Biochemist: A helical proline marks this site on the target, an ABM domain-containing protein. Its partner is a 63-residue minibinder.

Target: MDSSHVQVARVVVNATKLDQYRAALKEQVETSMRIEPGVLLLYAVADKKNLTHITLMERYASEAARQAHMKAPHFLKYRATVKEMVQSVVLVETTPIVLEAKPQRSGKF

Starting binder: NDEERRRKYLREELEILLEVLEILLRRRANGDDGSSGDFFDMDDEEFIIIVIDRIIEIIEELR

Co-folded model of the target and the binder:
Amino acid sequence: MDSSHVQVARVVVNATKLDQYRAALKEQVETSMRIEPGVLLLYAVADKKNLTHITLMERYASEAARQAHMKAPHFLKYRATVKEMVQSVVLVETTPIVLEAKPQRSGKF
Amino acid sequence: NDEERRRKYLREELEILLEVLEILLRRRANGDDGSSGDFFDMDDEEFIIIVIDRIIEIIEELR
């Protein structure tokens, strides 16, 4: 079993639902980072030239941790809530080339 | 205390899952099954089953 799993999600959001989507995404990410020890990193960024195009980078401790995240109640709530807010979601499995980050104390970005 | 903390967490999970189930059942009643292009390669019927199975599991754990 791999010791590290990195996934990229590319999301296109309906423009009229963008604020609602970002709120739901933020709640899910913050909850995951607080209560799922197997979720090591969740970054979400929007394209400055088109805010409806959002990219998530997700790092999990293992495939088992990723599966646990996909079944977590707060993630299932996010998935159910945002289904009508998105036009498309593309998941890309990756092979890491390099994984570096500096420690952060506050969690603010 | 660990058992009581675990049971509290299970009850919180249950509340969230019941909310998810309500969302999914309302979507199905409206005729929107969320077919092709499901967010995580799972149609709403599979999603409902997974949610119900977890709800049942939690209820059995809390007995």

Structural biologist: The binder meets it with two helices and their connecting loop. Every structure and binding outcome here is a prediction, with no measurement behind it.

Biochemist: Binder F39 rests on target V89, and binder F47 on L76, R79 and A80. With F39W and F47Q, is binding tighter, looser or the same?

Structural biologist: Predicted about the same, so the starting design stays. W39 reaches target F75, Y78, V89 and L91, while Q47 hydrogen-bonds to R79. Added loop packing may offset lost helix packing.

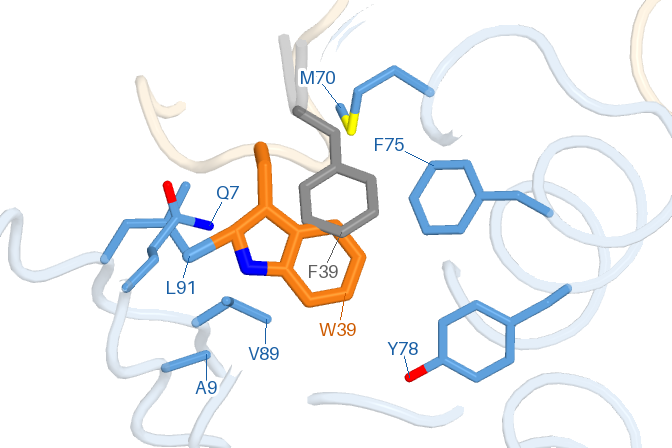
F39W near target F75, Y78 and V89, old binder overlaid on the new pose, with the old side chain gray, the new orange and target residues blue. Dashes in these pictures mark polar contacts in a single prediction; the text goes by what most predictions agree on, which may be fewer bonds.

Biochemist: Binder R11 has no steady partner, and D32 lies near the target's like-charged E84. Are R11E and D32R good or bad?

Structural biologist: Neither, by prediction, and neither is kept. The variant's placement is uncertain, so I cannot say whether R32 finds E84.

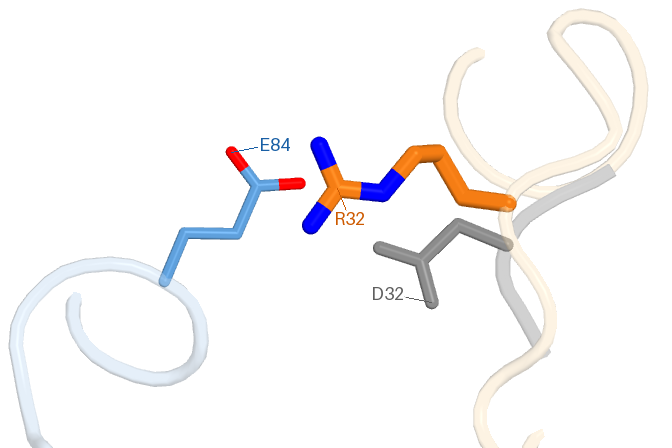
D32R beside target E84.

Biochemist: What should I expect from I23F and F39L, where the old residues touch target A80 and V89, respectively?

Structural biologist: Likely impaired binding. No reliable pose emerges. Phenylalanine may crowd A80, but either change could be responsible.

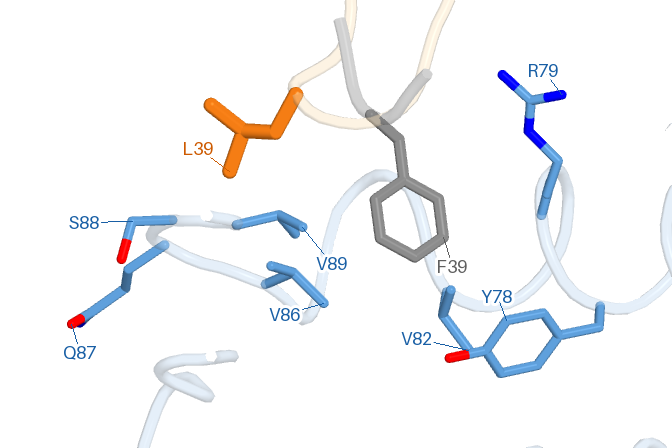
F39L near target Y78, R79 and V89.

Biochemist: Binder L17 sits on target P73, and F40 on R79. Weaker or stronger with L17N and F40N?

Structural biologist: Predicted weaker, with no dependable pose. Small polar amides probably replace these hydrophobic contacts poorly.

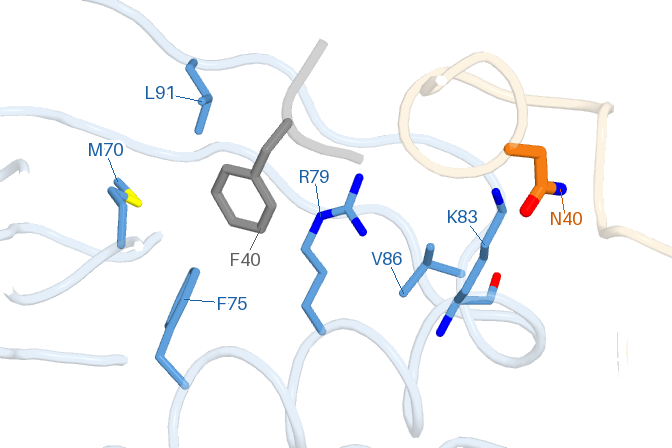
F40N overlaid on the earlier pose, near target M70, R79 and L91.

Biochemist: Binder E13 touches target P73, and V20 touches L76 and K77. Your verdict on E13N with V20T?

Structural biologist: Tighter in the prediction, making this the current lead. N13 keeps P73 and T20 keeps K77. Binder L24 gains A80, and R54 hydrogen-bonds to target K71's backbone. The helices may settle better, though neither change earns separate credit.

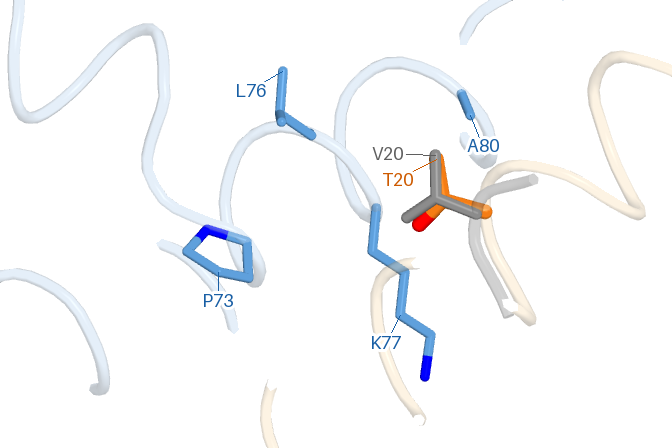
V20T near target L76 and K77.

Biochemist: Binder N13 rests on P73, while V51 grazes target L76. Are N13F and V51A good or bad?

Structural biologist: Very bad for predicted binding, and the pose is unresolved. A ring may crowd the proline, or alanine may loosen the binder's own packing.

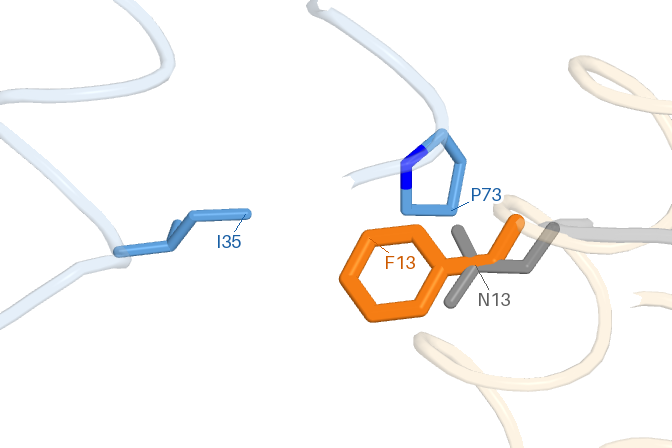
N13F near target I35 and P73.

Biochemist: What about F39Y, D44N and F47M? The phenylalanines hold their original contacts, and D44 forms a salt bridge with target K83.

Structural biologist: Likely comparable to the current lead, which stays. Y39 keeps V89, M47 covers L76, R79 and A80, and N44 loses the bridge. Methionine seems an adequate hydrophobic substitute here.

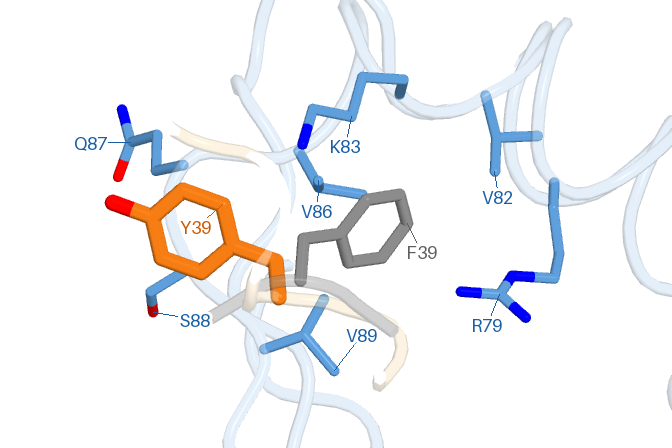
F39Y near target R79 and V89.

Biochemist: Binder N30 and G37 lack steady contacts, and F39 leans on V89. Weaker or stronger with N30R, G37Q and F39E?

Structural biologist: Stronger, as modelled, and all three carry forward. E39 pairs backbone to backbone with target V89, touches V90 and hydrogen-bonds to L91's backbone. R30 brushes target E84, and Q37 skims Q87 through V89. Engaging the strand's edge may explain the gain.

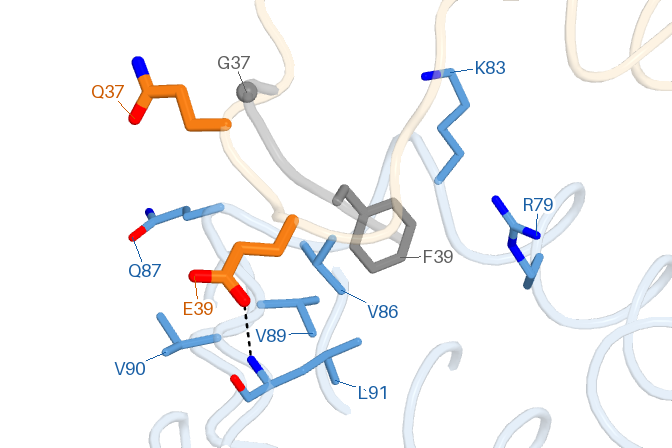
F39E and G37Q near target Q87, V89, V90 and L91.

Biochemist: Binder L17 touches P73, and E39 holds that strand. Tighter or looser with L17F and E39Q?

Structural biologist: Looser, by prediction. F17 touches P73 and L76, but Q39 merely rests against L91, and binder R54 loses its K71 bond. The missing hydrogen bonds may outweigh the extra packing.

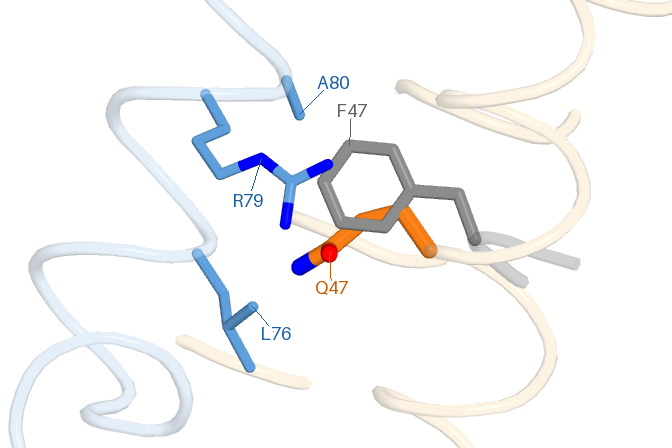
Binder F47, with F47Q overlaid on the earlier pose, near target L76, R79 and A80.

Biochemist: Keeping that same current lead, binder E19 forms a salt bridge with target K77, and F47 covers L76, R79 and A80. Are E19V and F47Q good or bad?

Structural biologist: Very bad, as computed, with no trustworthy pose. F47Q is tolerated alongside F39W, so losing the bridge may matter, or glutamine may need compensating packing.

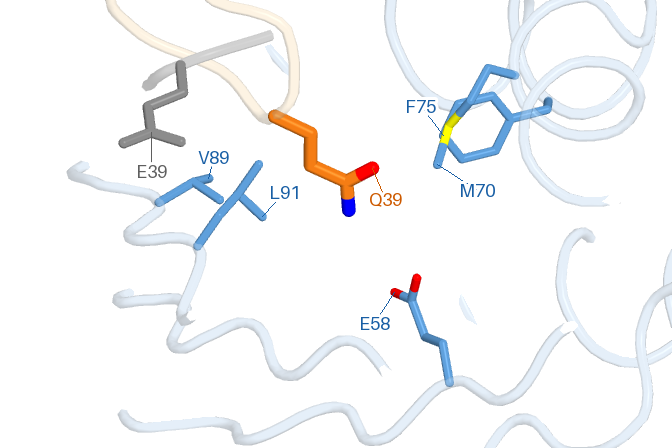
E39Q near target V89 and L91, old binder overlaid on the new pose.

Biochemist: Binder G34 has no steady partner, and I50 touches target L76. What do you expect from G34L and I50Y?

Structural biologist: Likely improved binding, and both are kept. L34 lies against target K83 and E84, Y50 retains L76, and binder E39 adds packing on V89. Leucine may help by covering the nonpolar stems of those charged side chains.

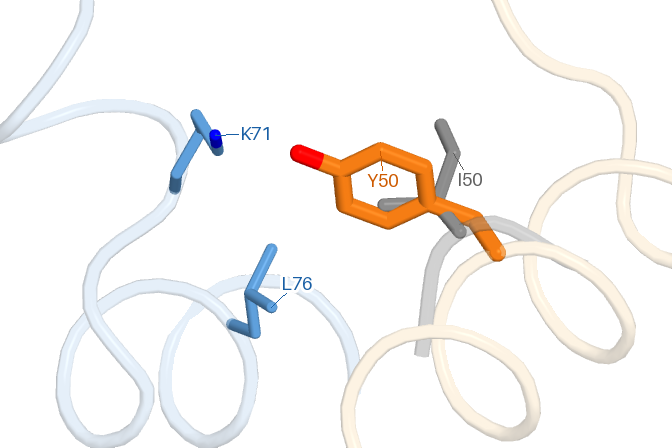
I50Y near target K71 and L76.

Biochemist: Binder E19 pairs with K77, and L34 covers K83 and E84. Weaker or stronger with E19R and L34D?

Structural biologist: Predicted much weaker. The binder shifts, R19 faces the positive K77, and D34 scarcely reaches K83. Repulsion and lost packing probably combine.

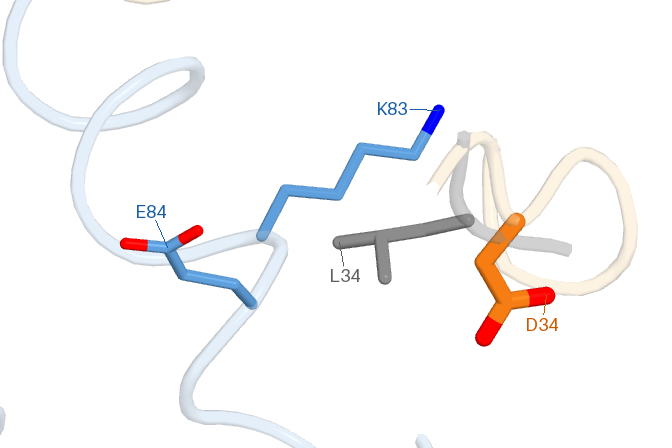
L34D beside target K83 and E84.

Biochemist: Binder T20 touches K77, and E39 lies along target V89 through L91. Your verdict on T20F with E39V?

Structural biologist: Far looser in the prediction, without a reliable pose. The ring may not fit against the target helix, though valine could also disturb the loop.

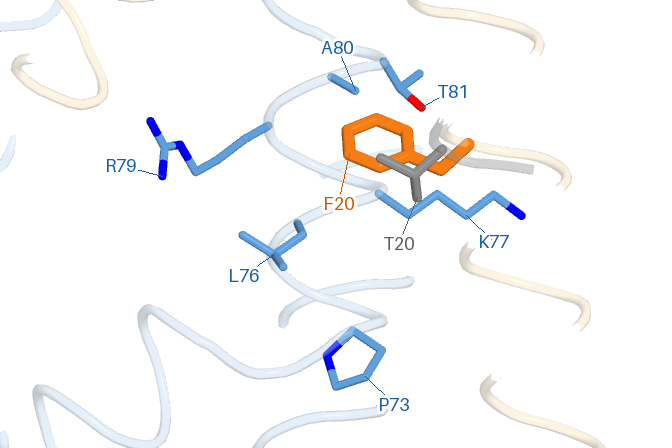
T20F overlaid on the earlier pose, near target L76, K77 and A80.

Biochemist: Are N13L and T20W good or bad, replacing the residues on target P73 and K77?

Structural biologist: Very bad for expected binding, and the placement is again uncertain. Both aromatic substitutions at binder position 20 accompany large losses, suggesting limited room, although neither comes alone.

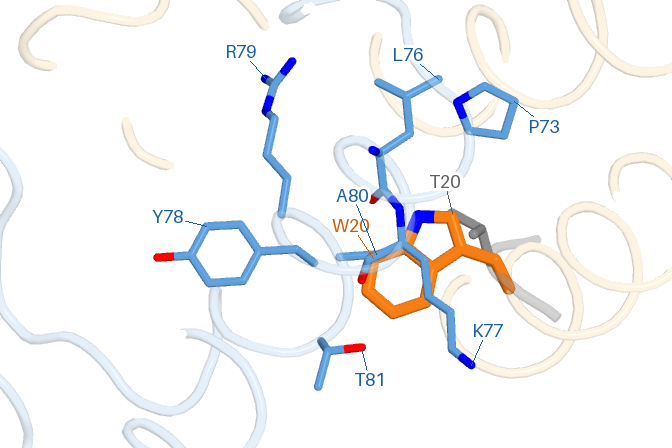
T20W overlaid on the earlier pose, near target P73, K77 and A80.

Biochemist: Binder E39 follows the strand, and R54 now only brushes target L76. What is expected of E39M with R54L?

Structural biologist: Likely comparable binding, so the current lead stands. M39 touches target R79 and V89, while L54 grazes K71 and L76. Position 39 apparently need not be charged.

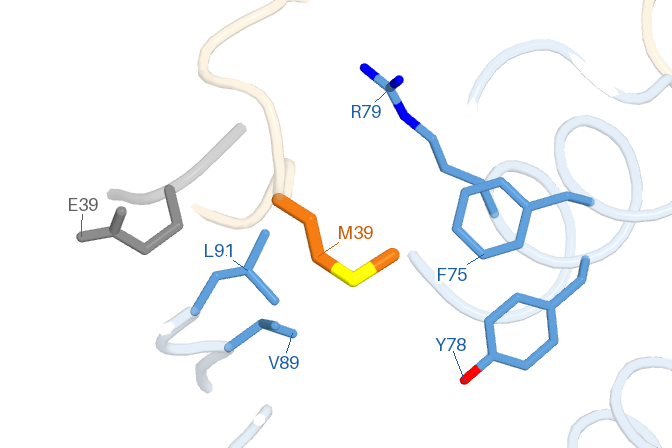
E39M near target R79 and V89, old binder overlaid on the new pose.

Biochemist: Weaker or stronger with E39D and D43P? E39 has those same strand contacts, and D43 skims target K83.

Structural biologist: Neither, as modelled, so they are not kept. D39 touches V89 and V90 and hydrogen-bonds to L91's backbone, while P43 has no steady partner. The shorter acid seems sufficient.

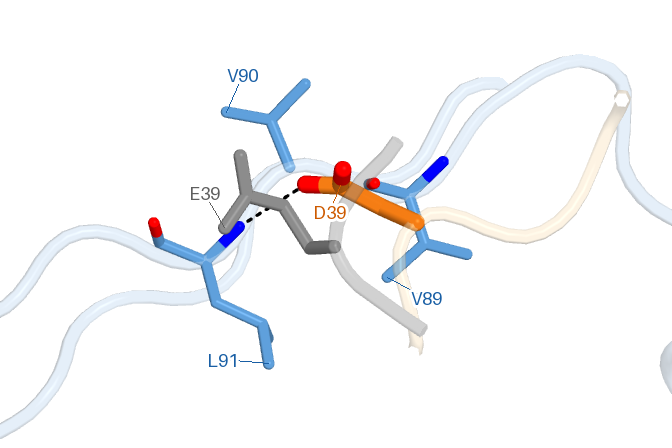
E39D beside target V89, V90 and L91.

Biochemist: Binder S35 makes no lasting contact, and R54 grazes L76. Tighter, looser or the same with S35P and R54K?

Structural biologist: Predicted tighter, and both join the current lead. The backbones of binder P35 and L34 hydrogen-bond to target K83, while K54 has no steady contact. Binder E19 and I23 gain packing on K77 and T81, though E39 leaves V89 and V90. Proline may stiffen the loop favorably, but its effect is not isolated.

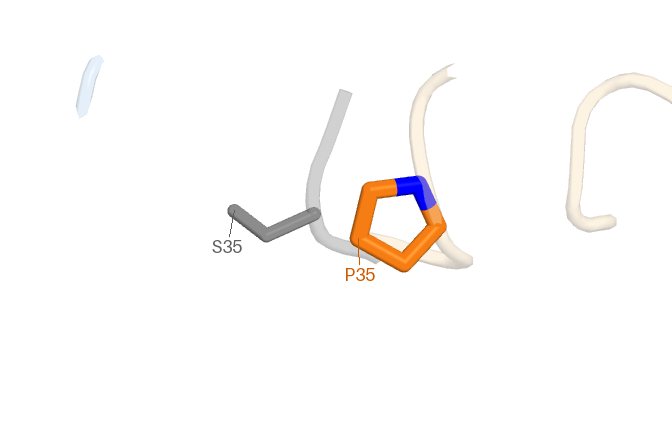
Close-up of S35P in the binder.

Biochemist: Neither I52 nor D53, in the binder's second helix, steadily touches the target. Are I52K and D53G good or bad?

Structural biologist: Neither, by prediction, and the current lead stays. The replacements also lack steady contacts, which probably explains the indifference.

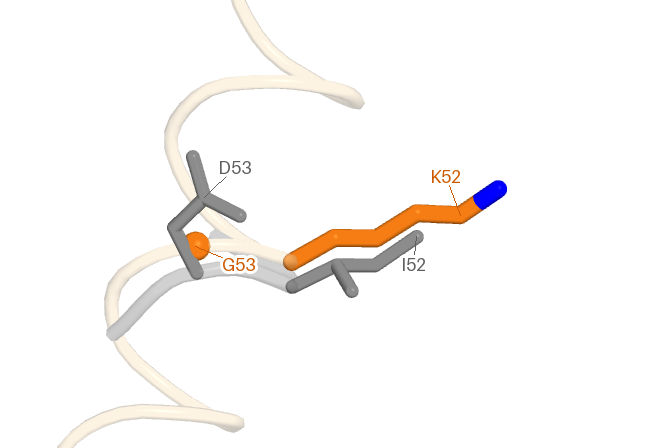
Close-up of I52K and D53G in the binder.

Biochemist: Which design comes out best overall?

Structural biologist: The one carrying E13N, V20T, N30R, G34L, S35P, G37Q, F39E, I50Y and R54K. It is predicted to bind far better than the start, with a confidently modelled interface.

Final binder: NDEERRRKYLRENLEILLETLEILLRRRARGDDLPSQDEFDMDDEEFIIYVIDKIIEIIEELR

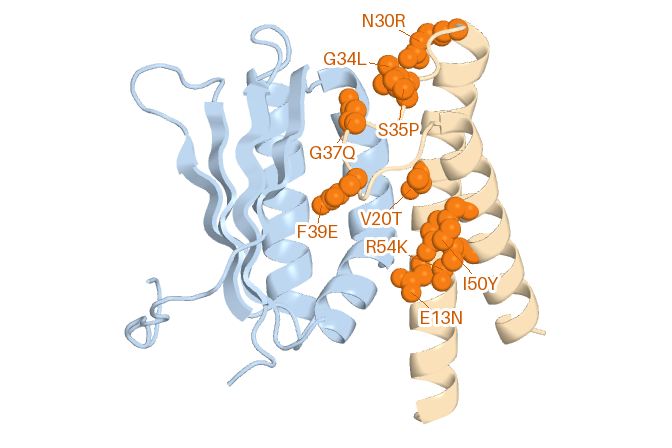
The final complex, target pale blue and binder pale orange, with side chains that differ from the start as orange spheres.

Biochemist: What does this target want from a binder?

Structural biologist: The predictions favor close packing along the target helix. Binder N13, I16 and L17 cover P73, a small T20 meets K77, and the aliphatic I23 and L24 cover A80. From the second helix, F47 and Y50 bring broad surfaces to L76, with methionine apparently acceptable at 47.

Complementary charges surround that patch: binder E19 with target K77, R27 and R30 with E84, and D38, D41 and D44 with R79 or K83. In the binder loop, L34 and P35 present backbone groups to K83, and the hydrophobic F40 meets target M70 and L91. Position 39 accepts varied chemistry, depending on its companions.

Because the changes come in groups, the warnings are inferences. The predictions favor avoiding bulky rings at binder positions 13, 20 and 23, small polar residues at 17 and 40, an acid at 34, and loss of the negative charge at 19.